Reading the interface between an antibody Fv and a Vibrio N-acetyltransferase

We began with an antibody Fv set against a largely helical, acid-rich face of an N-acetyltransferase from Vibrio. All structures and outcomes here came from a model's predictions, and none was measured.

Target sequence: MSKTEAENRLTWGEIVNQRIDIRMSCSEDAYDIWQLMCEHADYEGHTLVVSGQLQTLQNQTYPAAIWVVEIDGSIVGYMSLIKQFSTWDMNHYLYLDCLYLRLEVRGKGLGKAMLMKASEFAQERSLSEIQWQTPTSNTNAIGFYHRLGAIDKEKQRFFWNHNEFN

Starting design, numbered sequentially along each chain: VH: EVQLVESGGGLVKPGGSLRLSCAASGFSISYYDMHWVRQAPGKGLEWVSSILRVSKYVYYADSVKGRFTISRDNSGNSLFLQMNSLRVEDTAVYYCARLGGGSYLSGSPNNFVNWGQGTLVTVSS VL: QSVLTQTPSASGTPGQRVTISCSGSRSNIGHSYVYWFQQFPGAAPQLLIYRNSNRASGVPARFSGSKSDTSASLAISGLRSEDEAHYYCAAPDANILGWVFGGGTKVTVL

Folding the sequences together gives this model.
């Protein structure tokens, strides 16, 4: 933890004179994370309507690790990491459920820095693989992930409200 | 230089309406949550309403729900408060504010926490 | 009536230390960052302390903020006549989905 905390401090050449922290969230970040979640959902065409989200974030009672990007005291991004199990591999992998940066901080290498923190988090937990999804329309993000060396696989994701039709 | 300038206050009878405006300069409100905070004469600060950076998320103090409507015009860089069914207890100086939780683009937190000068609303018969 | 409870007044002579308390709950101070604002008579509030303990730009080092559990504290060491003002604590609140303020503390320099 102490080595990881020291390594969480990153300085980017394009963000001169700013203190940047990519770190695990604490309960006091809950309000900022919730606002970023609202922005992230809106960016993807959704509205968050679930009551109690802020209380859940404050109490940290969710089964995920949420990391934040802090620049000069402002929380400008978050990512959500979930330990998942692969039946075929009989082993765990890290699932990156959410990754969001405010538009004004994109294109400055912070997305790569966040993924490097996710890699460190996975390594600390003996997880050798990280998986995530992005909409097929997000060609800029897909290009970025390919340049990072990630391999994409096409699949259909199904949503079935089985109680309504069965 | 960051400025928030409120206008639209005045004297109004109970049950009446007023629309407050807040003109922002020196920054774009489109990157920030924006707030109305009021202060009755001789009293403390009371939060009235917030509109998040994503403008469809709006929140109100219980004392004003159903009577007040917050909105903003990002292209006109302005925040608004429509106040209907005004009551004597709504008498206060109304401040437009940018509080914590906004964009990072300054090297100082002072550049993302700001208050306007306030506009007085008096509700009396 | 304020959601956060502040001591209504505090006083000291120049050079003394004055401490202002702010009491809240789990839904606000317990799990949210605390902010402090200074307000001079006839003026708008100004940011003094953000995120519990960080001084805003231009705020002298004699101002310090701290937080423990559901309470926050503002201390003014080396009190000066220009510190005579009202001081307000504030924080986001998870139940109301907005901000809450203390009732204010009037600091008097004797």
């Amino acid at each position: 933890m102490s080595k990881t905390e020291a390594e969480n401090r990153l300085t980017w050449g394009e963000i001169v004179n700013q203190r940047i922290d990519i770190r695990m969230s604490c309960s006091e970040d809950a309000y900022d994370i919730w606002q970023l979640m609202c922005e992230h959902a809106d960016y993807e065409g959704h509205t968050l309507v679930v009551s109690g989200q802020l209380q859940t974030l404050q109490n940290q009672t969710y089964p995920a690790a949420i990391w934040v990007v802090e620049i000069d005291g402002s929380i400008v991004g978050y990512m959500s990491l979930i330990k998942q199990f692969s039946t075929w591999d009989m082993n765990h992998y890290l699932y990156l459920d959410c990754l969001y940066l405010r538009l004004e901080v994109r294109g400055k290498g912070l997305g790569k820095a966040m993924l490097m923190k996710a890699s460190e988090f996975a390594q600390e937990r003996s997880l050798s693989e990280i998986q995530w999804q992005t909409p097929t329309s997000n060609t800029n993000a897909i290009g970025f992930y390919h340049r990072l060396g990630a391999i994409d696989k096409e699949k259909q994701r199904f949503f079935w409200n089985h109680n309504e039709f069965n | 230089e960051v400025q928030l300038v409120e206008s639209g206050g005045g004297l109004v009878k109970p049950g009446g309406s007023l629309r407050l405006s807040c003109a922002a300069s020196g920054f774009s409100i489109s990157y920030y949550d924006m707030h109305w905070v009021r202060q009755a004469p001789g009293k403390g600060l009371e939060w009235v309403s917030s509109i998040l950076r994503v403008s469809k998320y709006v929140y109100y103090a219980d004392s004003v729900k159903g009577r007040f409507t917050i909105s903003r015009d990002n292209s006109g860089n302005s925040l608004f408060l429509q106040m209907n069914s005004l009551r004597v207890e709504d008498t206060a100086v109304y401040y437009c504010a940018r509080l914590g939780g906004g964009s990072y683009l300054s090297g100082s937190p002072n550049n993302f926490v700001n208050w306007g000068q306030g506009t007085l609303v008096t509700v009396s018969s | 009536q304020s959601v956060l409870t502040q001591t209504p007044s505090a006083s000291g002579t120049p050079g003394q230390r004055v401490t202002i308390s702010c009491s809240g709950s789990r839904s606000n101070i317990g799990h949210s960052y605390v902010y402090w604002f200074q307000q001079f008579p006839g003026a708008a509030p100004q940011l003094l302390i953000y995120r519990n303990s960080n001084r805003a730009s231009g705020v002298p080092a004699r101002f310090s903020g701290s937080k423990s559990d559901t309470s926050a504290s503002l201390a003014i060491s080396g009190l000066r006549s220009e510190d005579e003002a009202h001081y307000y604590c504030a924080a986001p609140d998870a139940n109301i989905l907005g901000w809450v303020f203390g009732g204010g503390t009037k600091v008097t320099v004797l």

The heavy chain's CDR-H2 lay along the target from W34 to L48, while CDR-H3 reached toward I71, V76 and E104. The light chain covered target S27 to Y31, L54 to Q58, and the turn around G73. Each candidate was compared with the working design, the best one up to that point.

The first candidate, light-chain S32D, was predicted to loosen the hold on the target. This CDR-L1 serine had hydrogen-bonded to target Q58, and with aspartate the model found no reliable pose. A negative charge near target E28 may have been unwelcome. We kept the serine.

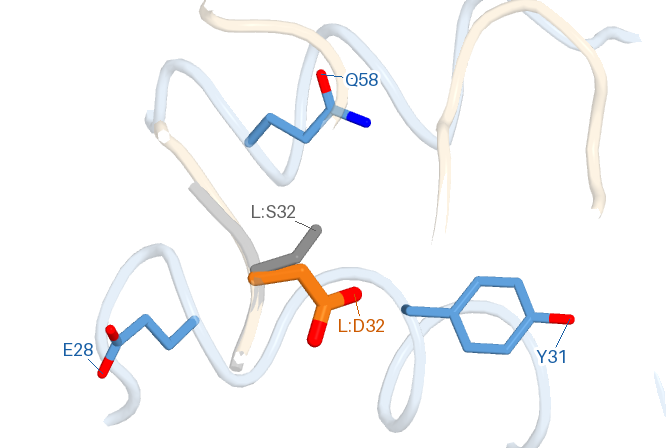
Light-chain S32D beside target E28, Y31 and Q58, with the old side chain gray, the new one orange and target residues blue. Throughout, dashed lines are the polar contacts of just the one model drawn; the text counts only contacts that most of the models share.

The computed effect of heavy-chain S30E on binding was about neutral. Neither side chain made lasting contact from this CDR-H1 position, although neighboring heavy-chain Y31 lost its packing against target E104. The substitution was set aside.

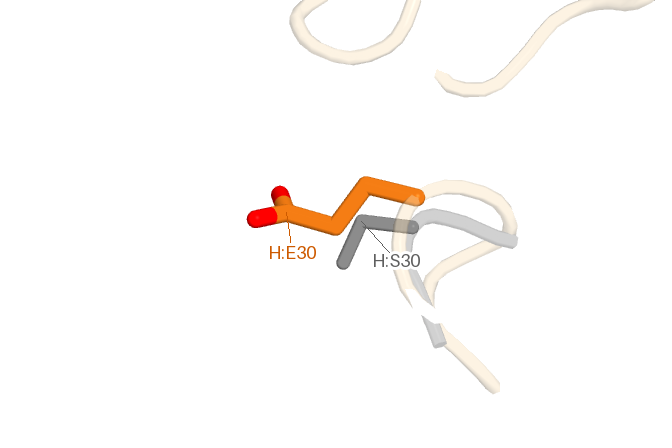
Heavy-chain S30E, with no target residue close enough to be drawn.

For light-chain G30A, the prediction was a probable improvement. Glycine and alanine both only grazed target S27, so the contacts did not explain it. Alanine restricts the backbone and might have steadied CDR-L1. It entered the working design.

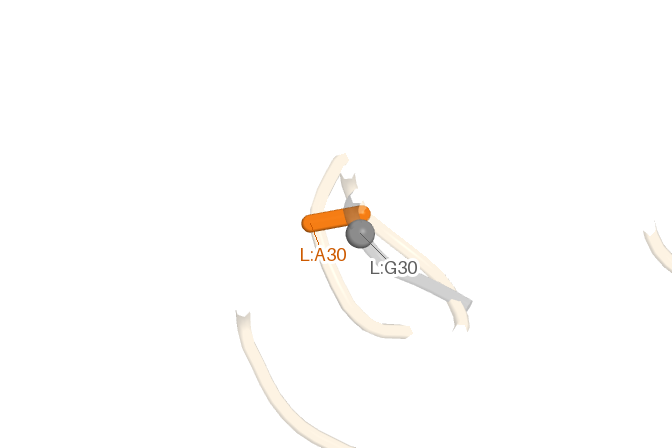
Light-chain G30A, with no target residue near enough to appear.

In the light-chain R51I variant, predicted recognition of the target was poorer. The CDR-L2 arginine had rested against target G73 and hydrogen-bonded to its backbone. Isoleucine preserved the packing but could not donate that bond, and it removed a positive charge from an acidic neighborhood. Either loss could have mattered, and arginine stayed.

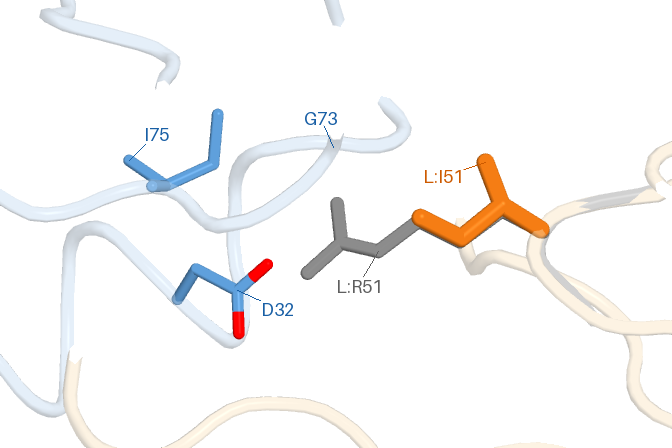
Light-chain R51I with target D32, G73 and I75.

Heavy-chain L105R left the modelled hold much as it was. The CDR-H3 leucine had leaned on target E104. Arginine might seem a natural partner for that glutamate, yet it settled into no persistent contact, and we retained leucine.

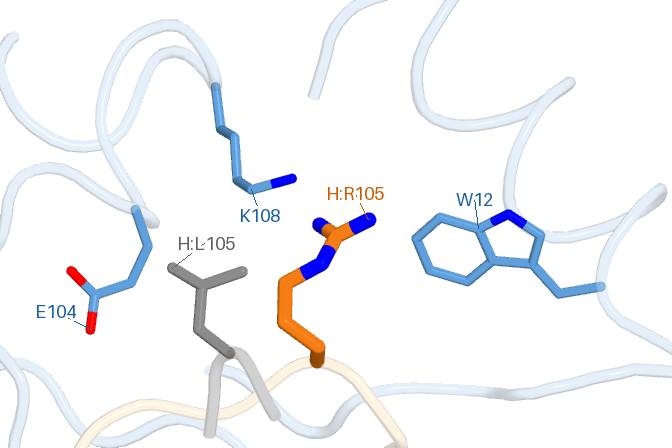
Heavy-chain L105R with target W12, E104 and K108.

The effect of light-chain Y33D was a large reduction in predicted binding. This CDR-L1 tyrosine had packed against target E28 and hydrogen-bonded to D29, whereas the variant could not be placed with confidence. Swapping the ring for a carboxylate probably traded useful contact for repulsion from those acids. Tyrosine remained.

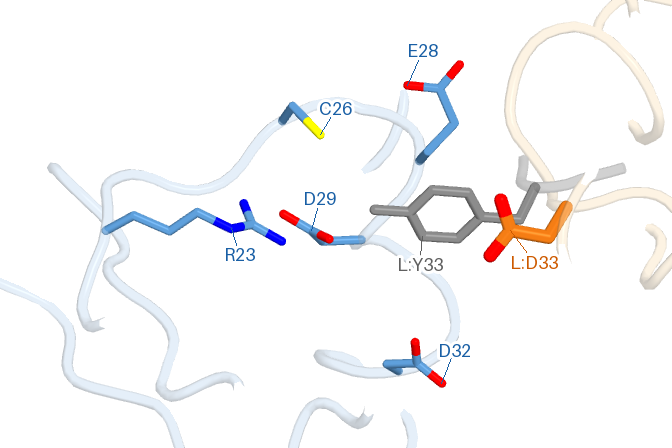
Light-chain Y33D among target R23, C26, E28, D29 and D32.

Heavy-chain Y57D came out of the model as a probable impairment, and a large one. In CDR-H2, the tyrosine had lain against target C38 and T47 and hydrogen-bonded to the backbone of L48. Aspartate gave no dependable pose, plausibly because it lacked the ring's surface and reach. It was rejected.

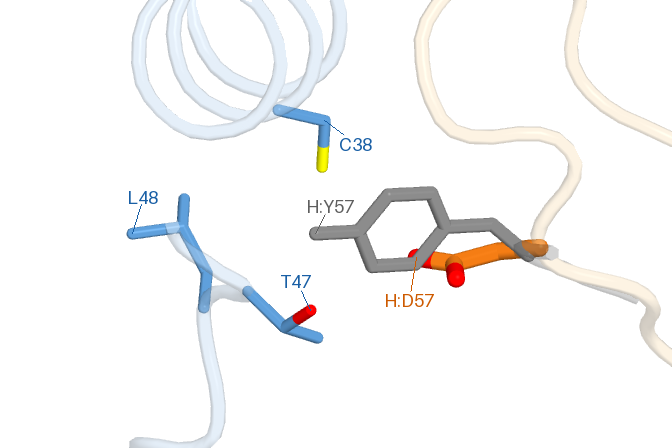
Heavy-chain Y57D laid onto the earlier design's pose, with target C38, T47 and L48.

With heavy-chain V54W, computed recognition was far poorer. Valine had fitted against target E39 and D42, and with tryptophan the binding arrangement became uncertain. The likely reading was that this part of CDR-H2 had no room for so large a ring. We stayed with valine.

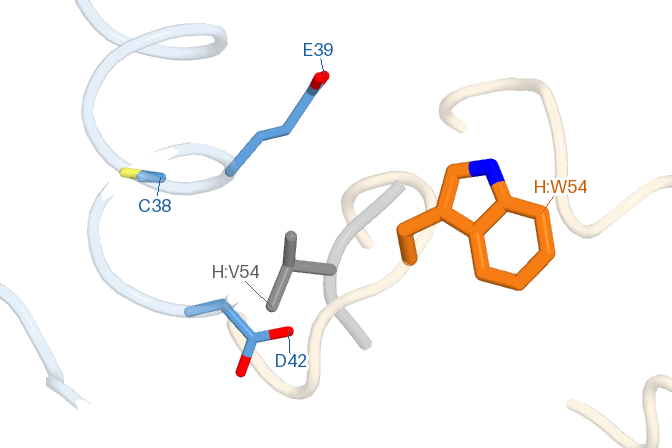
Heavy-chain V54W superimposed on the earlier design's pose, beside target C38, E39 and D42.

Heavy-chain Y104V left the predicted hold essentially unchanged. The CDR-H3 tyrosine had touched target I71 and V105, while valine touched I71 and V76. Elsewhere, heavy-chain R53 lost its salt bridge to target E39. The nonpolar patch apparently accepted a smaller partner, but without a gain the tyrosine was kept.

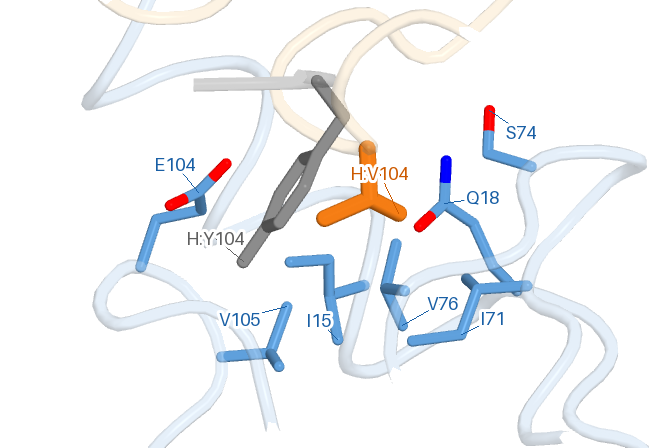
Heavy-chain Y104V with target Q18, I71, V76, E104 and V105 among its neighbors.

The modelled effect of heavy-chain Y57G was a steep reduction in binding. Glycine offered no side chain to target C38, T47 or L48, and no trustworthy pose emerged. Since it added no charge, the aspartate result now looked like more than an electrostatic problem. This candidate was also dropped.

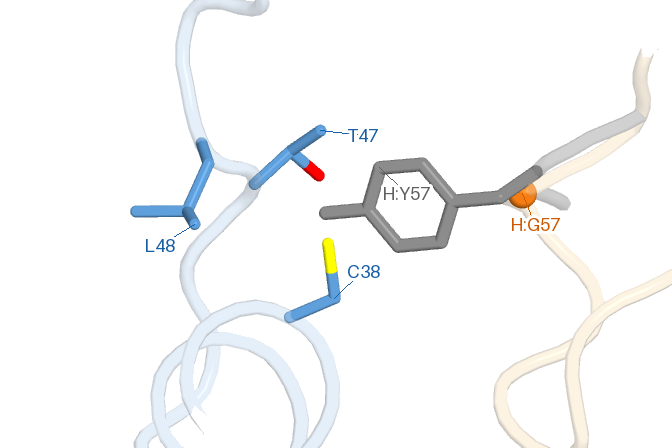
Heavy-chain Y57G opposite target C38, T47 and L48.

For heavy-chain Y57E, the calculation pointed to a severe impairment. Glutamate reaches farther than aspartate, but again the complex was unresolved. All three replacements had removed the aromatic ring and its hydroxyl, suggesting that the site depended on tyrosine's packing, its hydrogen bond, or both. Tyrosine stayed in place.

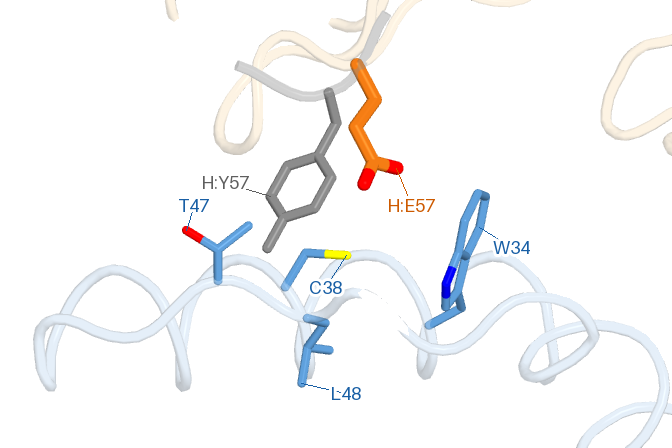
Heavy-chain Y57E with target W34, C38, T47 and L48.

In the heavy-chain Y31L variant, predicted recognition was intact. The CDR-H1 tyrosine had packed against target E104, which leucine merely brushed. As with heavy-chain S30E, giving up this packing seemed to cost little. The working design did not change.

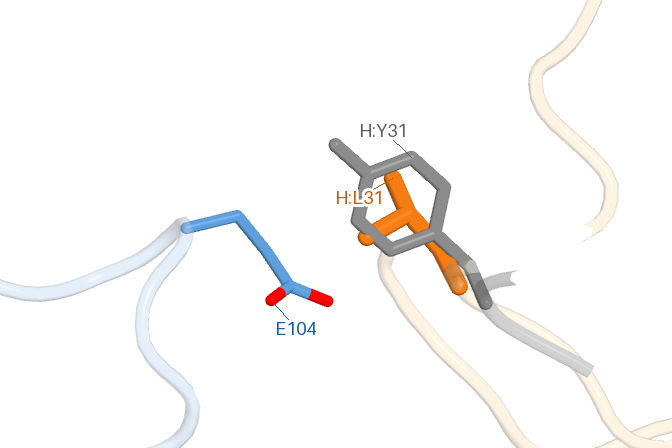
Heavy-chain Y31L beside target E104.

Heavy-chain R53L/Y104F left the computed hold far looser. In CDR-H2, the arginine had formed salt bridges with target E39 and E104, despite sitting close to target R102, and the tyrosine had contacted I71 and V105. The double variant had no convincing pose. Because position 104 had tolerated valine, the lost arginine was the likelier cause, though neither substitution was tested alone. Both were discarded.

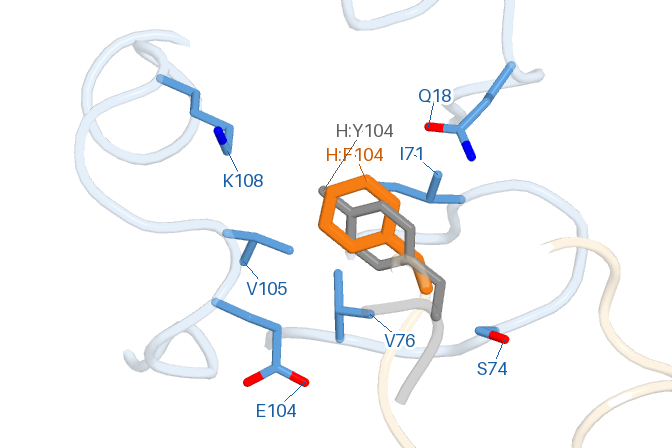
Heavy-chain Y104F with nearby target residues including Q18, I71, V76, E104 and V105.

The predicted effect of heavy-chain G101S/V113G, both in CDR-H3, was an improvement. Glycine 101 had grazed target D32 and R102, while serine grazed D32 and G73 through I75. Position 113 made no regular contact before or after. Elsewhere, heavy-chain Y104 gained a hydrogen bond to target Q18, heavy-chain F112 packed against target G73, and light-chain W99 hydrogen-bonded to target Y31, although heavy-chain R53 lost its bridge to E39. This suggested a reseated loop, with neither substitution creditable alone. Both were carried forward.

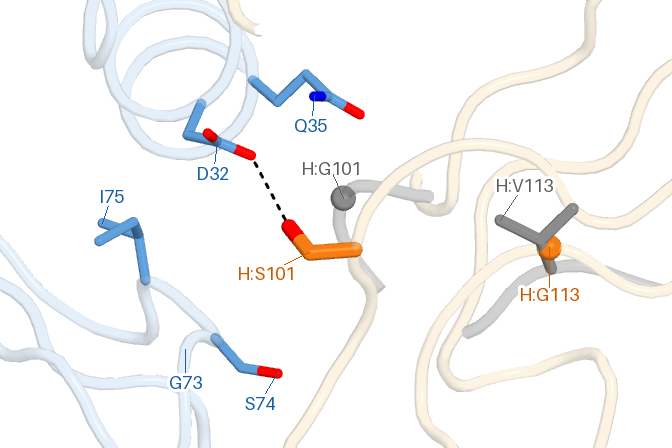
Heavy-chain G101S/V113G with target D32, Q35, G73, S74 and I75.

Heavy-chain D33A was a probable improvement in modelled binding. By then this CDR-H1 aspartate only skimmed target Y31 and Q35, and alanine skimmed just Q35. Heavy-chain Y104 now bonded to target Q18 through its backbone instead of its side chain, and added packing against S74 and V76. Hydrogen bonds from heavy-chain K56 to the target H46 backbone and from heavy-chain S103 to target E104 disappeared. Removing a poorly partnered charge near an acidic surface may have outweighed those losses. We adopted the alanine.

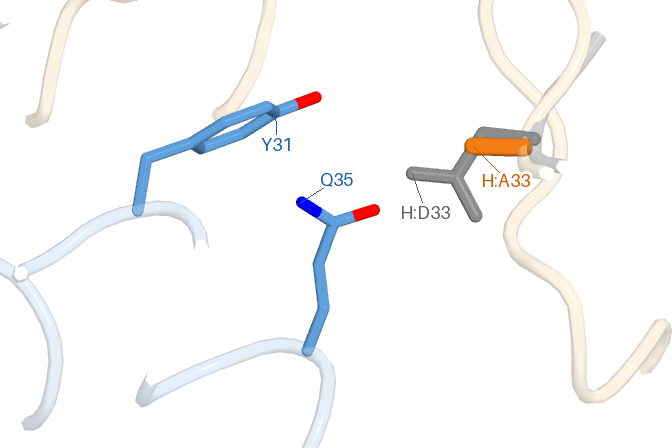
Heavy-chain D33A beside target Y31 and Q35.

The overall best design thus combined light-chain G30A with heavy-chain D33A/G101S/V113G. It was predicted to bind far better than the start, with a confidently modelled interface in which heavy-chain R53 again bridged to target E39.

Final design: VH: EVQLVESGGGLVKPGGSLRLSCAASGFSISYYAMHWVRQAPGKGLEWVSSILRVSKYVYYADSVKGRFTISRDNSGNSLFLQMNSLRVEDTAVYYCARLGSGSYLSGSPNNFGNWGQGTLVTVSS VL: QSVLTQTPSASGTPGQRVTISCSGSRSNIAHSYVYWFQQFPGAAPQLLIYRNSNRASGVPARFSGSKSDTSASLAISGLRSEDEAHYYCAAPDANILGWVFGGGTKVTVL

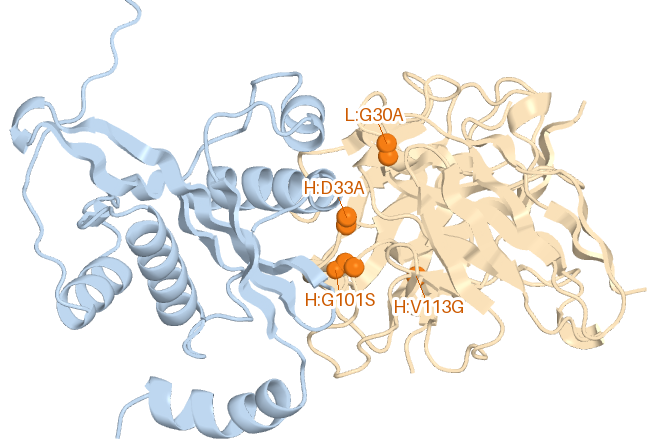
The whole final complex, with the target pale blue, the binder pale orange and side chains that differ from the start as orange spheres.

So what did this target want? The predictions favored tyrosine at heavy-chain 57, against target C38, T47 and L48, and at light-chain 33, against target E28 and D29. They favored a compact side chain at heavy-chain 54, serine at light-chain 32 for target Q58, and arginine at light-chain 51 and probably heavy-chain 53, facing acidic surroundings. Heavy-chain 30, 31, 104 and 105 tolerated the single substitutions tried. The predicted gains came from small residues with little direct contact: alanine at light-chain 30 and heavy-chain 33, and the serine and glycine pair in CDR-H3. What the predictions argued against was stripping the two anchoring tyrosines, crowding heavy-chain 54, or bringing new negative charge into the contact with this already acidic face.